# Mutational analysis of a minibinder against peroxiredoxin

The target is peroxiredoxin, with the sequence: MSKLAIIVREDAYDRILTPLAFAYLGTASDMEVDMLFVNWAAKILTKGGAENLKVSQEHEGSDEMVKAKVAEAGLSTDIYENIKTLKATGKVRMYVCSLAASIFGVTRENLVPEAEDIVGATWFLLEKAEKADTVLTF

The starting minibinder has the sequence: SEEIRLKKNLIAPYKFLTRVLKEQIKENKKSGAGKKKENRLNKRMIKALKKKIKELQAEIEEMERQ

Structure prediction before any mutation:
Amino acid sequence: MSKLAIIVREDAYDRILTPLAFAYLGTASDMEVDMLFVNWAAKILTKGGAENLKVSQEHEGSDEMVKAKVAEAGLSTDIYENIKTLKATGKVRMYVCSLAASIFGVTRENLVPEAEDIVGATWFLLEKAEKADTVLTF
Amino acid sequence: SEEIRLKKNLIAPYKFLTRVLKEQIKENKKSGAGKKKENRLNKRMIKALKKKIKELQAEIEEMERQ
């Protein structure tokens, strides 16, 4: 069973699409996928935190165009729906980095139920990333 | 049910990724050079995606009969 580790750094709507796509590819390939949400992305896994994400600053103003293209592709434009869908595969585990949780106010109480836990970077590095066949950062 | 809904939700991204890979195969053939290995991988991934879609559709049909 191949293992894929994904580090997600950014909460911009346009930038979150790529790690989601690789997670879907991992599920289709029967991979185990472990995703660590760090920095501003940690808030995505809070209740309501995936709602109303904005496109990145360098693409400011393109929100409606990007969402229209996602919808034209037949995909949900709702990021939280994608998180729920990925979790439901049984192949994807999503974690919040404890440092990011401290900085951005993520607690076990405000985590979405699809998130596994708040974990240390050392734990993820040694138990997930180091043991993965592939590590991708977005 | 929520379980059926989430299984149905998975079909769309798999279909989208299949279309993306098919377009990549076409573009790689136009370039004509150095892309045979990439297209073998793309075809393998398309096969996996189609297999998962078929399995999901069968699972959904069985769940809806109950």

Nothing here is measured in the laboratory; all structures and effects on binding are model predictions.

## 1. Q57E

The first mutation, Q57E, puts a negative charge on binder helix 2, where Q57 has no stable contact with the target. The variant scores level with the starting design, which is kept. E57 also makes no lasting contact, so the charge probably has no partner.

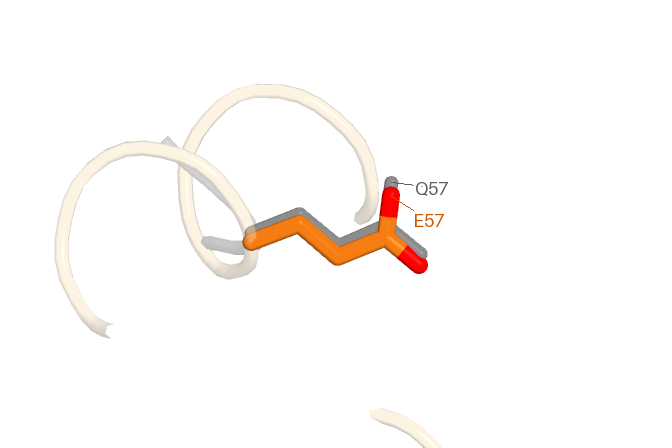
Q57E, with the old side chain gray and the new one orange; target residues, blue in close-ups, are too distant to appear here. Here and below, any dashes link polar atoms that lie close in one sampled model; the text counts only contacts that most of the models share.

## 2. L49A

L49A shortens a helix 2 leucine that rests against target A28. Predicted binding is essentially unchanged, and L49 stays. A49 no longer reaches A28, and binder L17 and K52 lose their packing against target Y24 and A28, respectively, while binder E2 gains a salt bridge to target K84. Either these changes offset each other or the lost packing contributes little.

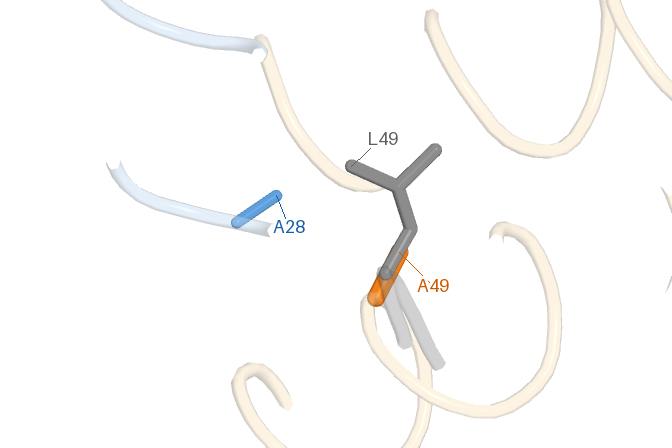
L49A beside target A28.

## 3. R44K

R44K exchanges one positive side chain for another at a helix 2 position that does not engage the target. The model finds the variant about as likely to bind as the starting design, which stands. K44 preserves the charge and likewise finds no target partner.

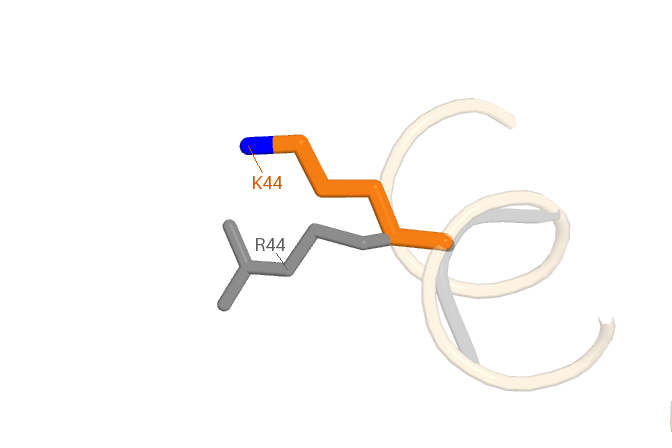
R44K, with no target residue near enough to draw.

## 4. P13S

P13S replaces a proline in binder helix 1 that lies against target Y24 and L75. The modelled interface improves, making this the best design so far. S13 touches Y24 but loses L75, so added contact does not explain the gain. Proline lacks the backbone NH needed for helical hydrogen bonding, and its removal may favor a more regular helix.

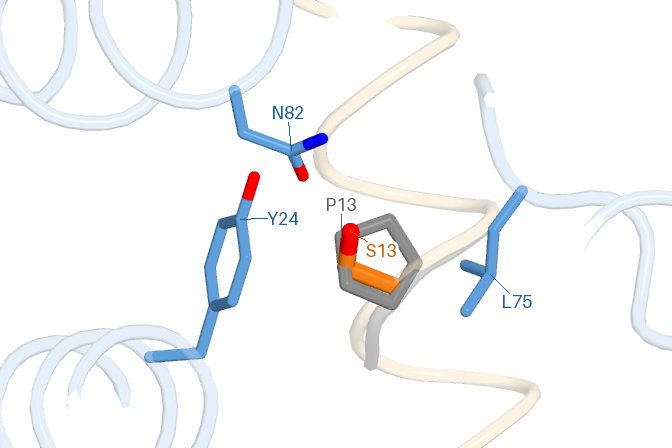
P13S with target Y24, L75 and N82.

## 5. L49P and K52M

L49P and K52M alter two helix 2 residues that both contact target A28; K52 also forms a salt bridge with target D30. The pair scores far below the best design so far and is discarded.

P49 still meets A28, but M52 only grazes target A28 and K91, and the salt bridge is gone. Binder Y14 also loses its packing with target Y24. Both a proline within the helix and the loss of a charge pair are plausible causes, and this round cannot separate them.

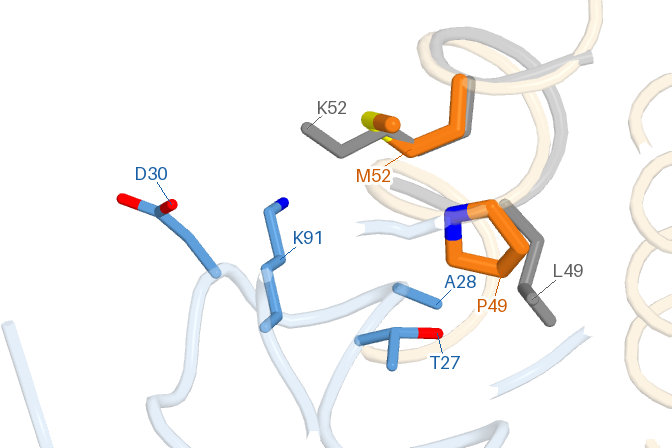
L49P and K52M with target T27, A28, D30 and K91.

## 6. F16Y and L17E

On helix 1, F16Y adds a hydroxyl to a ring that contacts target A73 and L75, and L17E puts an acid in place of a leucine lying against target Y24 and L25. By the model, this variant is less likely to bind, and neither mutation is kept.

Y16 retains the contacts of F16. E17 touches only L25, and binder Y14 also loses contact with target Y24. A carboxylate against a largely nonpolar patch is the likelier liability, although neither mutation is tested alone.

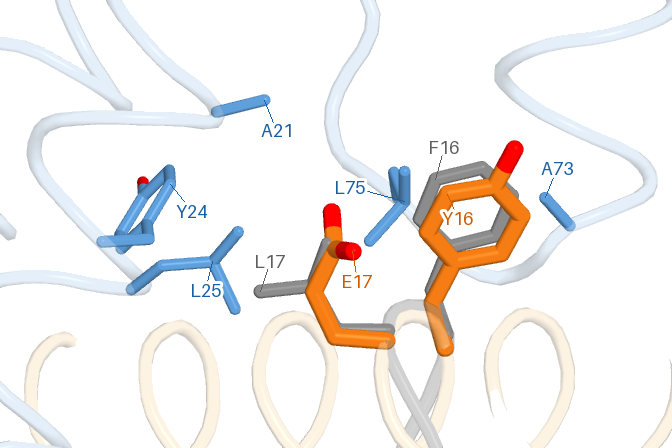
F16Y and L17E with target A21, Y24, L25, A73 and L75.

## 7. S13T and L17F

S13T adds a methyl group to the serine touching target Y24, while L17F brings an aromatic ring to the position facing target Y24 and L25. Together they are expected to help binding, and the design carrying T13 and F17 becomes the best so far.

T13 keeps Y24 and regains the target L75 contact once made by proline. F17 keeps Y24 and L25 and extends to target A21. Fuller coverage of this hydrophobic patch probably explains the gain, though the share of each mutation is unknown. Binder Y14 again loses its packing with Y24, which suggests that this loss alone does not explain rounds 5 and 6.

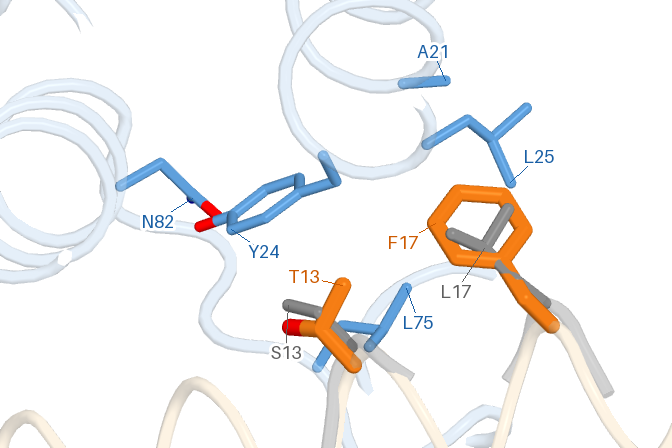
S13T and L17F with target A21, Y24, L25, L75 and N82.

## 8. K36A and E61A

K36A and E61A remove opposite charges from helix 2, neither in steady contact with the target. The modelled interface is neither better nor worse, and both mutations are dropped. The alanines are no more involved with the target than the residues they replace.

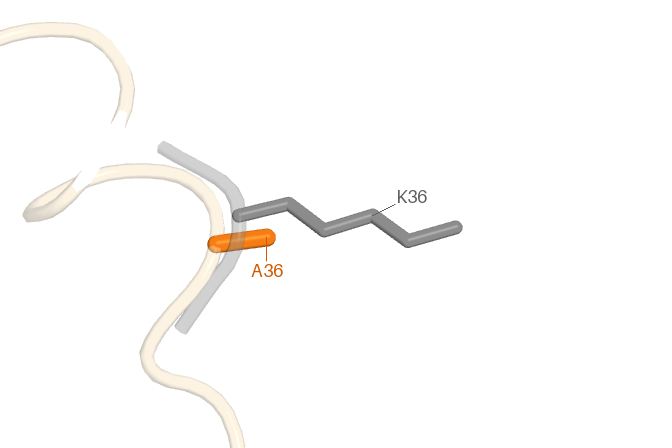
K36A, with no target residue in drawing range.

## 9. R44K

R44K returns, now alongside T13 and F17, with R44 still lacking a target partner. It scores about the same as the best design so far and is not adopted. As in round 3, the lysine adds no contact.

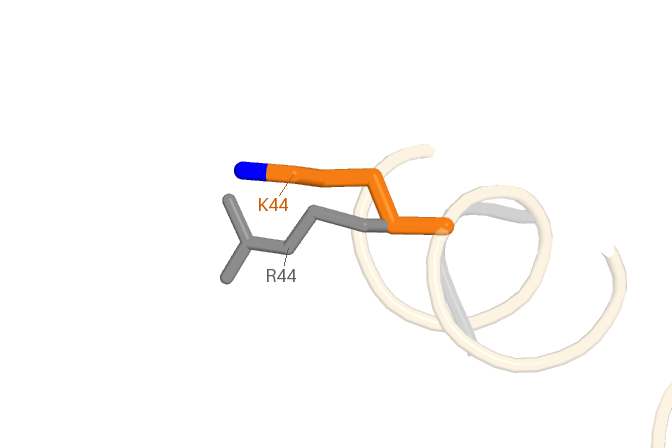
R44K, too far from the target for any of its residues to be shown.

## 10. A58G

A58G removes the methyl group of a helix 2 alanine outside the interface. The model expects no real effect, so A58 remains. G58 forms no target contact either. Glycine generally destabilizes helices, but no such cost is evident in this prediction.

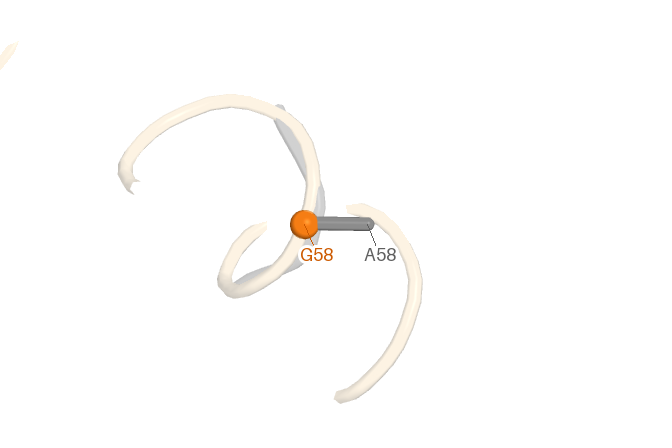
A58G, with no target residue close by.

## 11. K26A and K47R

K26A on helix 1 and K47R on helix 2 replace lysines that make no persistent contact with the target. Binding is predicted to be about as likely as before, and both lysines are retained. Neither new side chain engages the target, which probably accounts for the result.

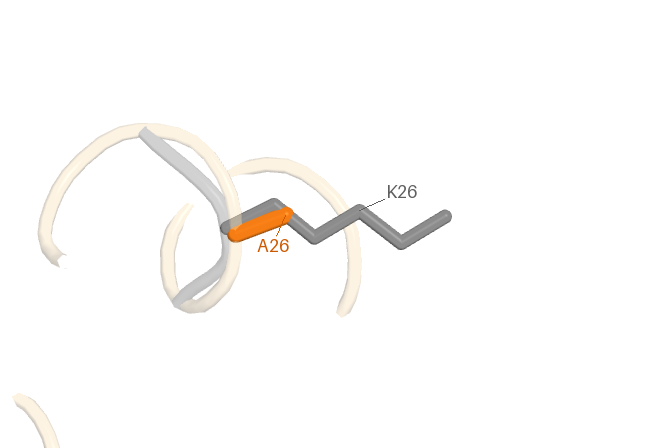
K26A, with no target residue near enough to appear.

## 12. R44K and K54A

R44K is paired with K54A, both at helix 2 positions outside the contact surface. The variant is on a par with the best design so far and does not replace it. K44 and A54 gain no partners, and the charge at position 54 appears dispensable.

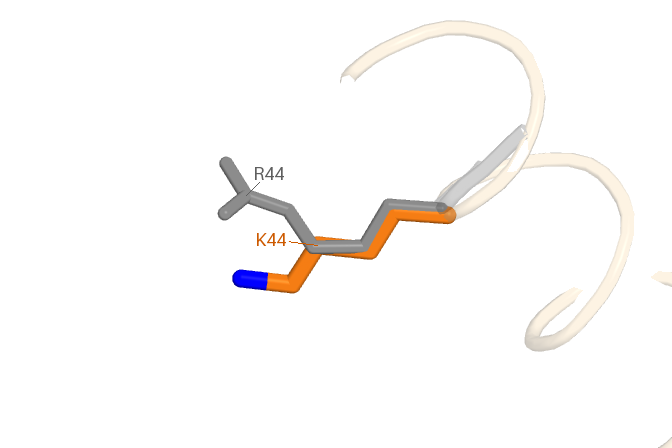
R44K, shown without target residues because none is close.

## 13. Q24A and K43R

Q24A trims a glutamine on binder helix 1, and K43R swaps a basic residue on helix 2; neither original residue holds a target contact. The pair is expected neither to help nor to hurt and is set aside. Binder A24 and R43 also stay out of the interface.

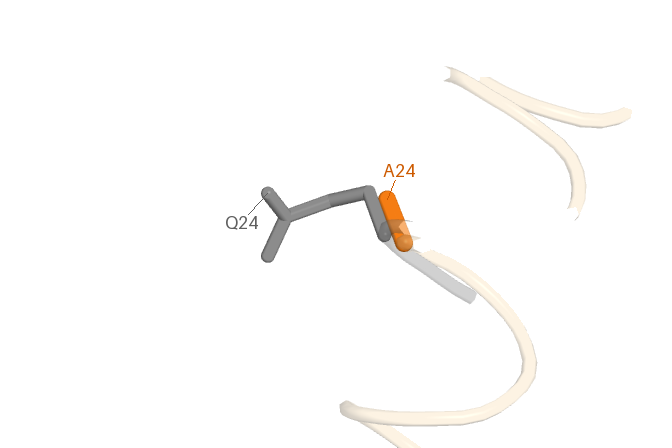
Binder Q24A, with no target residue in its vicinity.

## 14. A58G and E61A

A58G and E61A are combined near the end of helix 2, where neither A58 nor E61 engages the target. The prediction hardly moves, and the best design so far stands. No contact appears at either position, consistent with rounds 8 and 10.

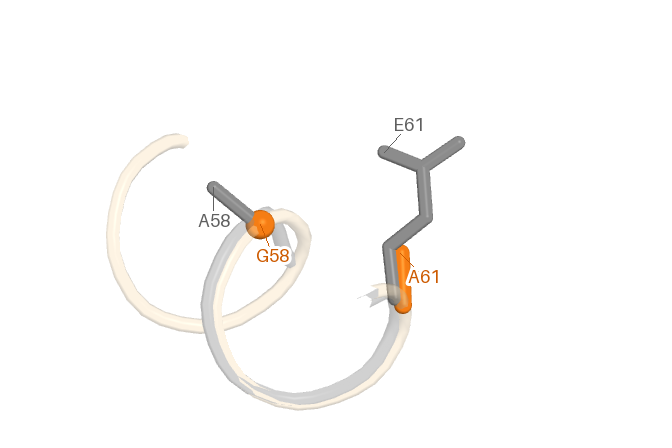
A58G and E61A, with the target too distant to draw.

## 15. K47R and E61A

K47R and E61A change two charged helix 2 residues that lack stable target contacts. This combination scores much like the best design so far and is not carried forward. R47 and A61 pick up no contacts, so the interface presumably gains nothing from them.

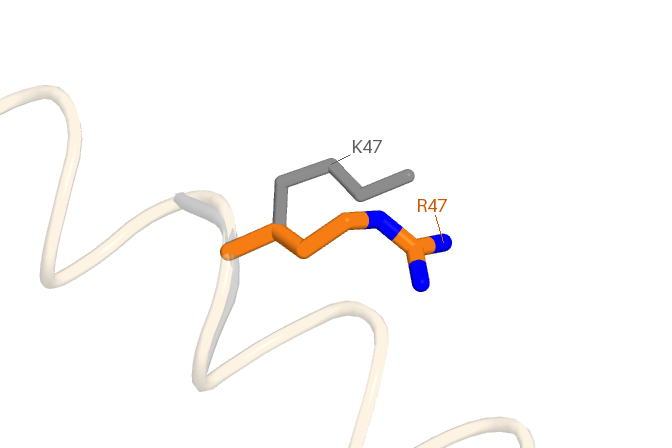
K47R, with no neighboring target residue to display.

## 16. F17S

F17S puts a small polar residue in place of the helix 1 ring that covers target A21, Y24 and L25. The modelled interface deteriorates, and F17 is kept.

S17 only brushes L25, and binder T13 loses its contact with target L75. This single mutation points to a need for nonpolar bulk at position 17. That reading fits the series, in which leucine and phenylalanine appear in retained designs, and glutamate and serine in designs that score lower.

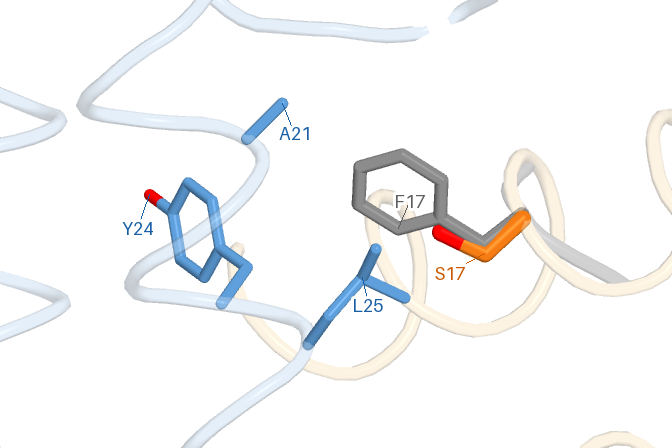
F17S with target A21, Y24 and L25.

## Final design and target preferences

The best design overall comes from round 7: SEEIRLKKNLIATYKFFTRVLKEQIKENKKSGAGKKKENRLNKRMIKALKKKIKELQAEIEEMERQ

It differs from the start by P13T and L17F. By the model, it is far more likely to bind than the starting design, and its interface is predicted with confidence.

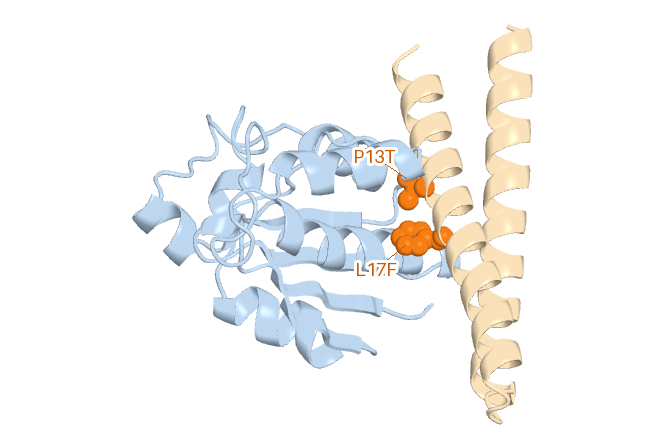
The final complex, with the target pale blue, the binder pale orange and the side chains from P13T and L17F as orange spheres.

The predictions favor a binder helix that covers the largely nonpolar patch of target A21, Y24, L25 and L75. Binder position 17 calls for a large hydrophobic side chain such as phenylalanine, and position 13 for a small residue other than proline, with threonine reaching both Y24 and L75. Binder L6, L10, Y14 and F16 extend the packing to target residues including A88, T89, A28 and A73, respectively. From helix 2, M45 and L49 meet target L25 and A28, although position 49 tolerates alanine.

Polar contacts complete the modelled interface. Binder R5 and K52 form salt bridges with target E81 and D30. Hydrogen bonds link binder N9 to target E81 and T85, binder Y14 to target T27, and binder R19 to the backbone of target A73. None of these is tested in isolation.

The predictions argue against serine at binder position 17 and proline at 13. Less certainly, because the mutations come in pairs, they also disfavor an acid at 17, proline at 49 and loss of the positive charge at 52. The substitutions tried outside the interface bring no predicted benefit.